Q: The target is the ATP-dependent Clp protease proteolytic subunit from Gammaproteobacteria: IATLGGECSYGFTLYNFLMALPIPVHTHNLGTVESMGNIVFLAGERRTACRHSKFLFHPFHWYLNGSVDHSRTSEYAMSLDYDLQLYARIVGERTKNAEEKLEIEKYLTAAPRILDPAQALTAGMIHTVTTPLLEGEFVIHTVHS

The starting minibinder is: MKKKKKIELTLIVASLSSDSDEDVLEAIKALLAEVEEEEEEELKVSFPEGVLIIVKVTEEEEN

Predicted starting complex, target first:
Amino acid sequence: IATLGGECSYGFTLYNFLMALPIPVHTHNLGTVESMGNIVFLAGERRTACRHSKFLFHPFHWYLNGSVDHSRTSEYAMSLDYDLQLYARIVGERTKNAEEKLEIEKYLTAAPRILDPAQALTAGMIHTVTTPLLEGEFVIHTVHS
Amino acid sequence: MKKKKKIELTLIVASLSSDSDEDVLEAIKALLAEVEEEEEEELKVSFPEGVLIIVKVTEEEEN
């Protein structure tokens, strides 16, 4: 798995990985899904949220350290434009059957948006508002990097 | 006939940001590898940085 700087790179990588899995994927929002987390969440074939959860979209962040010349500024702008377009494309594709469409480009450039579960349902972010039930024996396994 | 494993992946998100995506990816890979090695586990769970990762394994008879 290749990693290129910036927060968006990891999120798109995880999304692509989940979409490539040959098994069903379910994503459930128990609290807050935000920013690139929305992309990862959308990889779920089945998407649900509990009734007191939220989805947050906000403008992309920049990490600029020290002085920046014209070449680096142009590179960051091109990368941001590409990531914004990719983000909006994924949202559009994964919510194409939505009753109301999200104004993703606005949320990513100008005005953040919070969706409650009813709004997320109407926008196609989730399929059902529910509390998931866990069945079977549990073996808690924590993976540390 | 070998029994067929049916595997489902569930991500239960309390808080998910781009800072934790690499850890989540590695946790999913580790759990899926454990499922392949384990024959009797019905459910495996991991909890990296505000994400509960659940791999559910069921067995079905092949026709």
């Amino acid at each position: 798995i290749a990693t290129l700087g910036g927060e968006c790179s990891y999120g798109f990588t995880l999304y692509n990985f989940l979409m490539a899995l040959p098994i069903p994927v379910h994503t459930h929002n128990l609290g807050t899904v935000e920013s690139m987390g929305n992309i990862v969440f959308l990889a779920g074939e089945r998407r649900t949220a509990c009734r007191h959860s939220k989805f947050l979209f906000h403008p992309f962040h920049w990490y600029l350290n020290g002085s920046v010349d014209h070449s680096r500024t142009s590179e960051y702008a091109m990368s941001l434009d590409y990531d914004l377009q990719l983000y909006a494309r994924i949202v559009g594709e994964r919510t194409k059957n939505a009753e109301e469409k999200l104004e993703i480009e606005k949320y990513l450039t100008a005005a953040p948006r919070i969706l409650d579960p009813a709004q997320a349902l109407t926008a196609g972010m989730i399929h059902t508002v529910t509390t998931p039930l866990l069945e079977g024996e549990f073996v808690i396994h924590t993976v540390h990097s | 006939m070998k029994k067929k494993k049916k595997i489902e992946l569930t991500l239960i998100v309390a808080s998910l940001s781009s800072d934790s995506d690499e850890d989540v990816l590695e946790a999913i890979k580790a759990l899926l590898a454990e499922v392949e090695e384990e024959e009797e586990e019905e459910l495996k769970v991991s909890f990296p940085e505000g994400v509960l990762i659940i791999v559910k394994v069921t067995e079905e008879e092949e026709n």

A: All structures and outcomes here are computed, with each mutation's effect inferred from a predicted complex rather than measured.

Q: The first round is S17G/S18D, in a binder loop. Ser17 has no steady contact, while Ser18 hydrogen-bonds to target Glu7. How does this look for binding?

A: Promising: predicted binding improves, and this becomes the parent sequence. Asp18 hydrogen-bonds to target Ser35 and the Met36 backbone, Gly17 grazes target Glu34 and Gly37, and binder Leu16 gains a backbone hydrogen bond with Glu34. Aspartate may anchor the loop while glycine lets it bend, though their effects aren't separated.

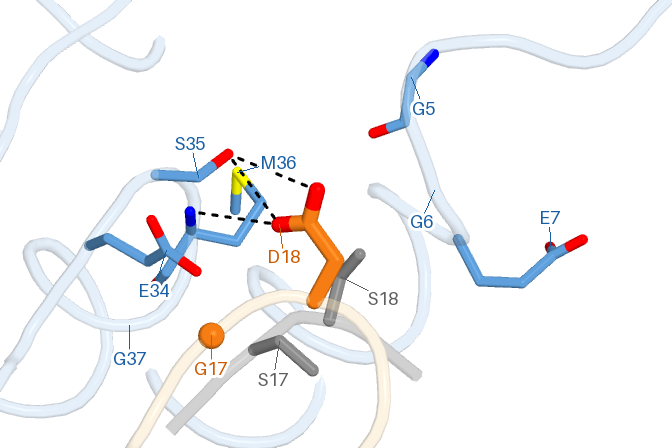
S17G/S18D near target Glu7, Ser35 and Met36, with old side chains gray, new ones orange and target residues blue. Each close-up shows one of several predicted models, with close polar atoms joined by dashes; only those that persist from model to model count as bonds in the text.

Q: Binder Leu16 rests against target Gly37 and Val40, while Leu31, in the binder's helix, has no steady contact. Is L16M/L31A worse at binding than the parent sequence?

A: Yes, it's predicted to be worse. Met16 keeps the same contacts and Ala31 makes none, so the contacts don't explain the loss.

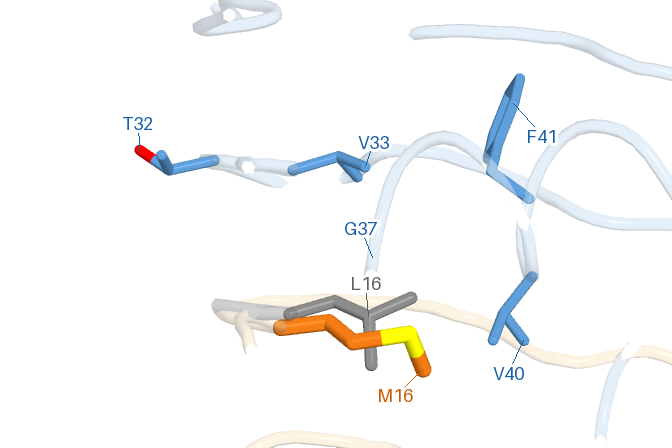
L16M beside target Val33, Gly37 and Val40.

Q: L16A/L31I changes the same two leucines. Would swapping the parent sequence for it improve our hit?

A: No, it's a predicted setback, with no reliable placement on the target. Alanine may be too small to fill the space by target Gly37 and Val40, though Ile31 could contribute.

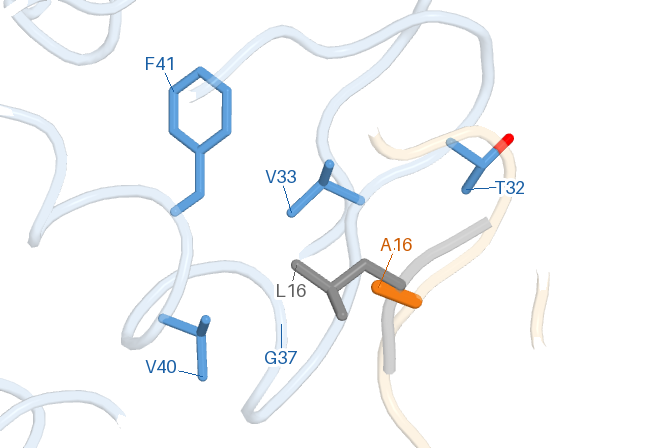
L16A beside target Val33, Gly37 and Val40.

Q: Leu25, in the binder's helix, lies against target Leu14 and Phe17. Does L25R enhance binding?

A: No, it reduces predicted binding. Arg25 touches both residues still, but its charge probably suits this hydrophobic patch poorly. Binder Asp19 also comes close to the like charge of target Glu7.

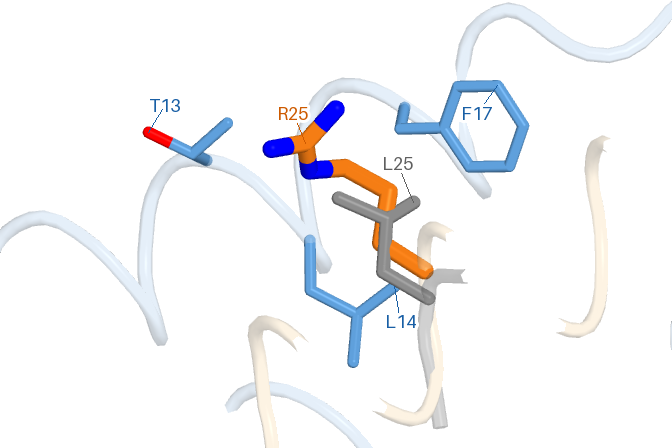
L25R with target Thr13, Leu14 and Phe17.

Q: L16K/L25K replaces the binder leucines touching target Gly37 and Val40, and Leu14 and Phe17, respectively. How does it bind compared with the parent sequence?

A: It's predicted to bind far more weakly, and no dependable complex emerges. Burying charges at two nonpolar sites is the likely cost.

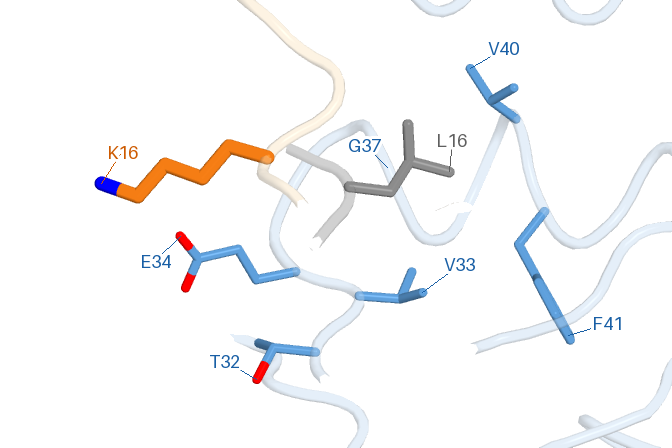
L16K among target Val33, Gly37 and Val40.

Q: Glu41, in a binder loop, has no lasting target contact. Could E41L cost the binder some grip?

A: Yes, the modelled grip loosens. Leu41 finds no partner either, and binder Glu8 gains contact with target Pro24; neither explains the decline.

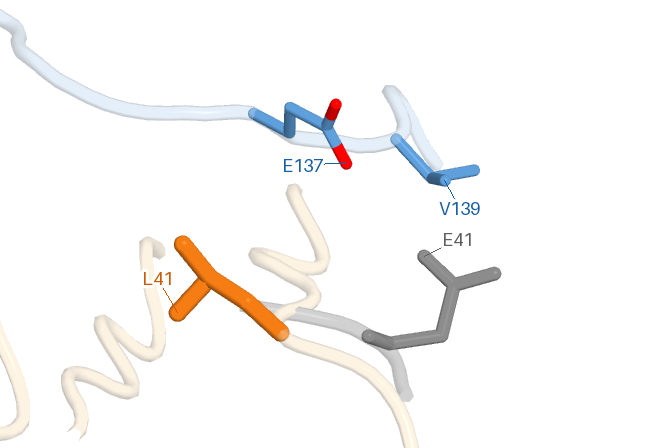
E41L with target Glu137 and Val139.

Q: Leu11, in the binder's first strand, pairs its backbone with target His26 and His28, while binder Asp18 bonds to target Ser35 and Met36. How does L11P/D18H look?

A: Very poor: predicted binding deteriorates sharply, leaving the binder's position uncertain. Proline lacks the backbone NH used in strand pairing, and histidine may not reproduce aspartate's hydrogen bonds. Either could be responsible.

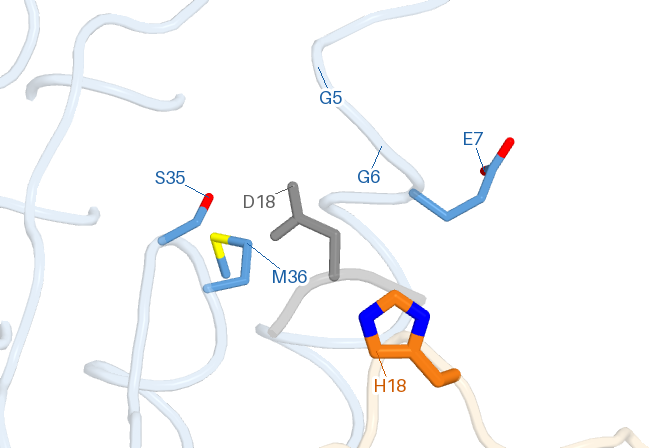
D18H, overlaid on the parent's pose, near target Glu7, Ser35 and Met36.

Q: In that strand, Leu9 pairs with target Pro24 and His26 and touches Val25. Is L9E worse at binding than the parent sequence?

A: Yes, far worse in the prediction, with no convincing bound arrangement. Glutamate can form the same backbone bonds, so the trouble is probably its charge in hydrophobic surroundings.

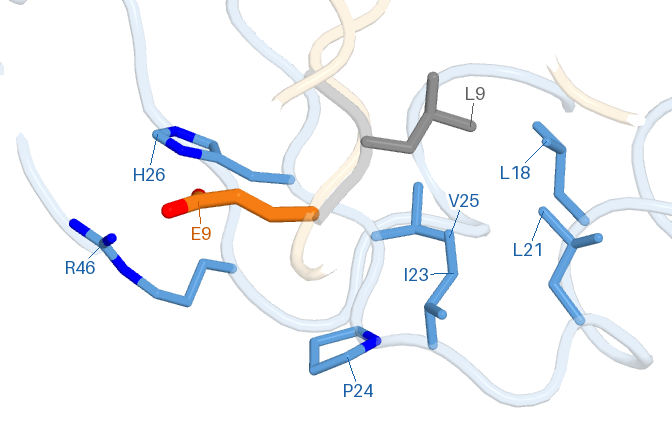
L9E among target Leu18, Leu21, Ile23 and Val25.

Q: In the binder's helix, Glu22 touches target Tyr10 and Glu34 has no steady partner. Would switching to E22I/E34P improve our hit?

A: No, a large setback is predicted, and the contacts can't be assigned reliably. Proline may disrupt the helix, though Ile22 can't be cleared.

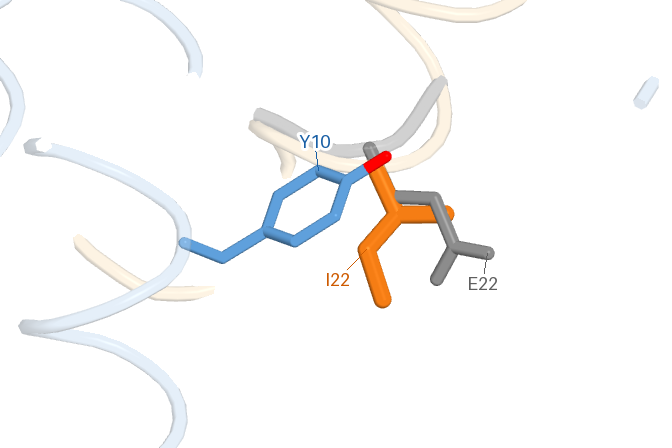
E22I beside target Tyr10.

Q: Lys44, in the binder's second strand, only brushes target Val139. Does K44L enhance binding?

A: Yes, it enhances predicted binding and joins the parent sequence. Leu44 settles against target His141. Binder Leu43 gains a backbone hydrogen bond with target Val139, and binder Leu31 and Glu34 reach target Val143. Leucine's packing may help seat the strand along this segment.

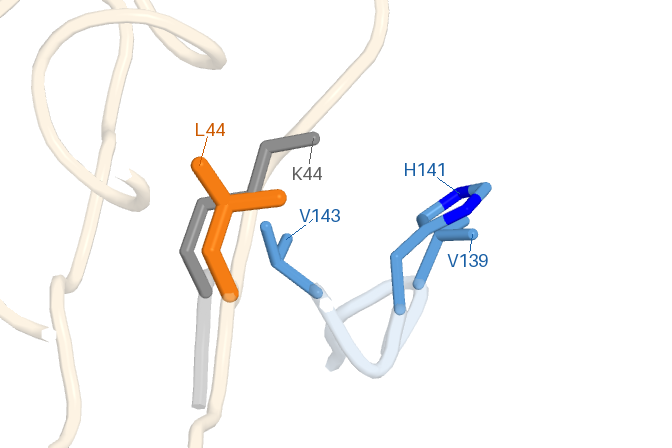
K44L with target Val139, His141 and Val143.

Q: Binder Val13 makes backbone bonds with target His28, Leu30 and Gly31 and touches Val33; binder Glu22 now hydrogen-bonds to target Tyr10. Describe how V13A/E22K binds compared with the parent sequence.

A: It's predicted to bind more tightly, and both mutations carry forward. Ala13 keeps the backbone bonds without touching Val33, and Lys22 leans on Tyr10 without the hydrogen bond. Binder Ile28 gains contact with target Phe17, while binder Val45 loses target Thr142. These changes don't clearly explain the gain.

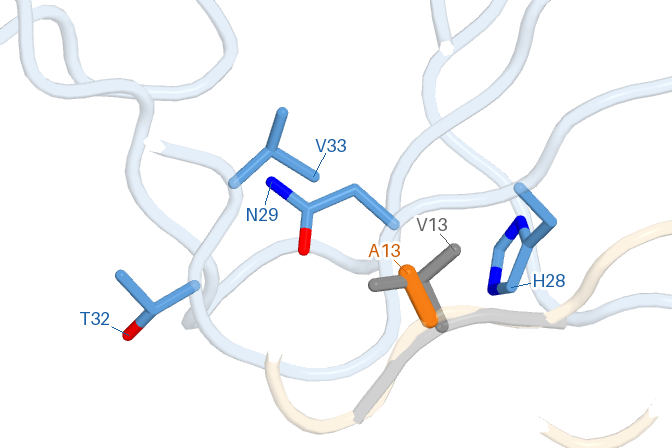
V13A near target His28, Thr32 and Val33.

Q: Glu42, in the binder's second strand, rests on target Val139. Could E42K cost some grip?

A: Yes, the predicted grip loosens, so Glu42 stays. Lys42 still touches Val139; the charge reversal may matter, but the contacts don't show how.

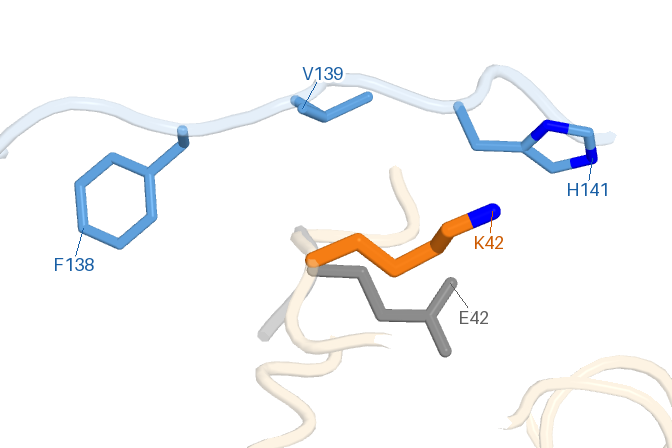
E42K with target Phe138, Val139 and His141.

Q: Asp21, in the binder's helix, contacts target Tyr10, Gly11 and Leu14, hydrogen-bonding to Gly11's backbone. Binder Leu43 and Val45 pair along target Val139 to Val143. How does D21L/L43I/V45S look?

A: Promising: computed binding improves, and all three enter the parent sequence. Binder Leu21 nestles against target Tyr10, Met36 and Val40, while Ile43 loses steady contact and Ser45 only skims the target. Binder Leu32 gains target Leu21, and binder Ile28 leaves target Phe17. New hydrophobic packing plausibly outweighs the lost strand pairing, but no mutation is isolated.

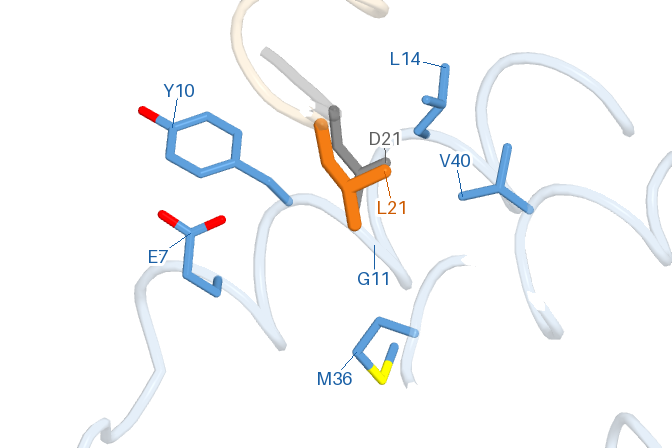
D21L among target Tyr10, Leu14, Met36 and Val40.

Q: A13N/L21Y changes that new leucine and the alanine paired with target His28, Leu30 and Gly31. Is it worse at binding than the parent sequence?

A: Yes, it's predicted to be much worse. Asn13 touches target Val33 but loses the Gly31 bond. Tyr21 reaches further and hydrogen-bonds to target Gly37's backbone, while binder Leu16 loses Gly37 and its backbone bonds to target Thr32 and Glu34. The bulky ring may push the loop aside.

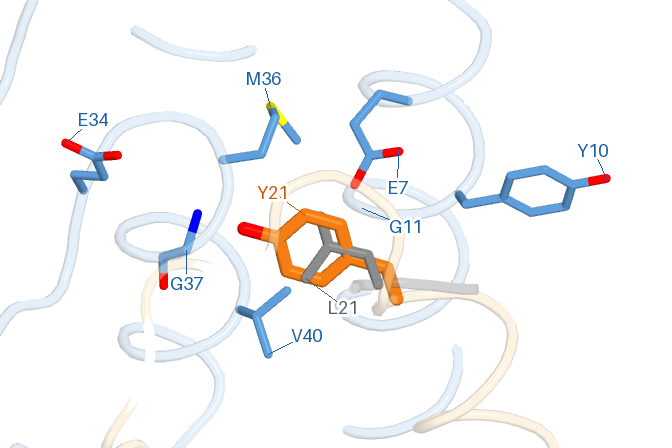
L21Y among target Tyr10, Met36, Gly37 and Val40.

Q: Binder Leu11 touches target Thr27, Ile12 lies on target His28 and Leu30, and Lys22 meets target Tyr10. Would adopting L11F/I12T/K22M improve our hit?

A: No, it's a major predicted setback, without a trustworthy docking. Phenylalanine may crowd the paired strands and threonine offers less hydrophobic surface, but the cause is unresolved.

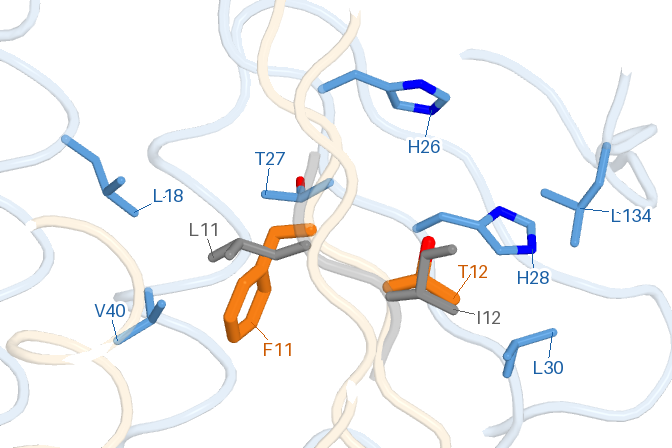
L11F/I12T along target Thr27, His28 and Leu30.

Q: Binder Leu9 and Thr10 sit against target Val25 and His26, respectively, and the binder's loop residue Phe47 grazes target Thr142. Does L9F/T10L/F47V enhance binding?

A: No, it greatly reduces predicted binding, and the binder finds no clear position. Larger side chains may not fit along the first strand, though losing Phe47 could also matter.

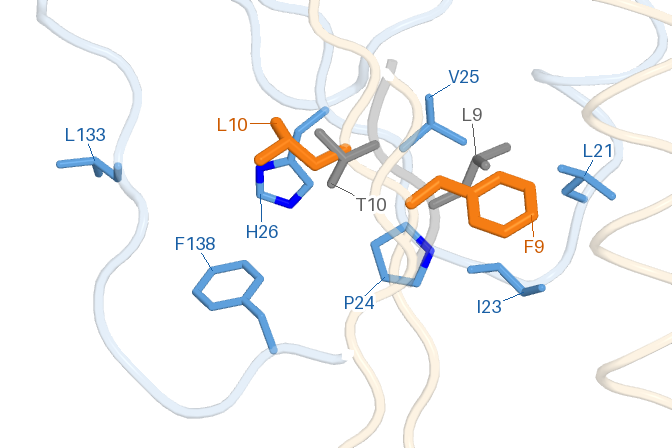
L9F/T10L near target Pro24, Val25 and His26.

Q: Binder Thr10 and Ile12 cover target His26, His28 and Leu30, while Gly17 brushes target Glu34 and Gly37. How does T10D/I12N/G17H compare with the parent sequence?

A: It's expected to bind far more weakly. His17 rests on target Glu34, but Asp10 and Asn12 hardly reach their partners. Replacing two strand-favoring, beta-branched residues probably weakens both the strand and its packing.

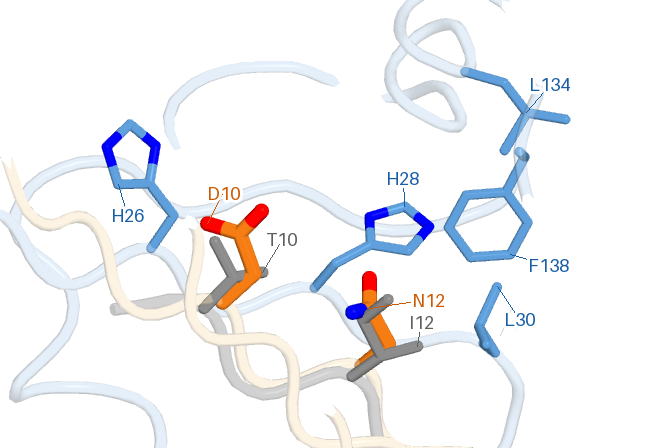
T10D/I12N beside target His26, His28 and Leu30.

Q: Binder Leu16 now contacts target Val33, Gly37 and Val40, and Leu32, in the binder's helix, meets target Phe17 and Leu21. Could L16Q/L32V cost some grip?

A: Yes, the modelled grip loosens greatly, with no well-defined complex. Polar glutamine probably suits its site poorly, and the shorter valine may not reach its partners.

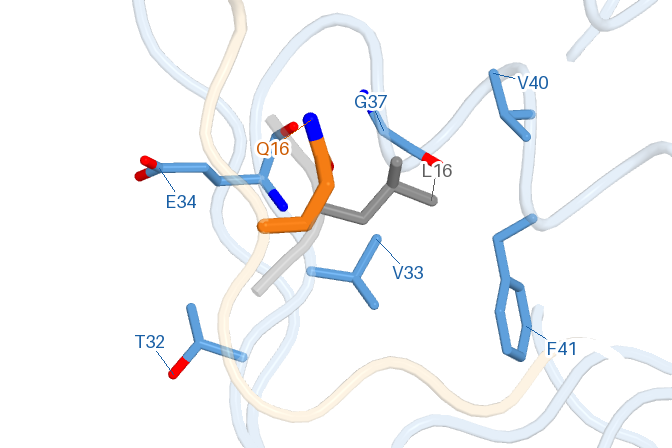
L16Q beside target Val33, Gly37 and Val40.

Q: Which design is best overall?

A: The one carrying V13A/S17G/S18D/D21L/E22K/L43I/K44L/V45S, which has a confidently modelled interface and is predicted to bind far better than the start: MKKKKKIELTLIAASLGDDSLKDVLEAIKALLAEVEEEEEEEILSSFPEGVLIIVKVTEEEEN

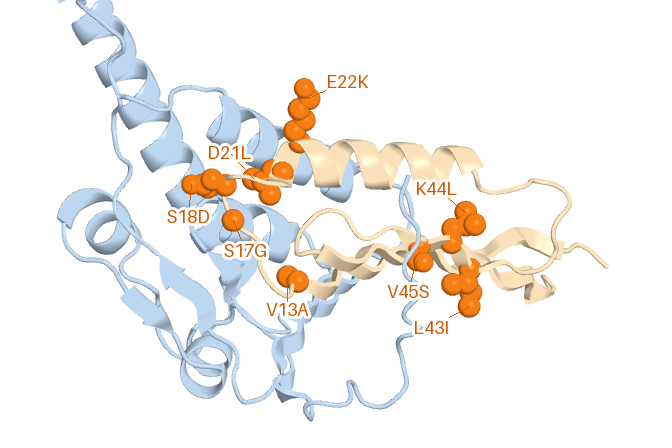
The final complex, with the target pale blue, the binder pale orange and mutated side chains as orange spheres.

Q: What does this target want from a binder?

A: The predictions favor a strand whose Leu9, Leu11 and Ala13 pair with the target backbone from Pro24 to Gly31, with beta-branched Thr10 and Ile12 between them. In the binder's loop, they favor Leu16 against target Val33, Gly37 and Val40, then glycine and an aspartate that bonds to target Ser35 and Met36.

On the binder's helix, they favor leucines at 21, 25 and 32, covering target Tyr10, Leu14, Phe17, Leu21, Met36 and Val40. Binder Leu44 helps when introduced, although second-strand pairing later appears dispensable.

They disfavor glutamate at binder position 9, arginine at 25, leucine at 41 and lysine at 42. Less certainly, since these mutations come in combinations, they argue against replacing Leu16, putting aromatic rings at 9, 11 or 21, and placing proline in the first strand or the helix.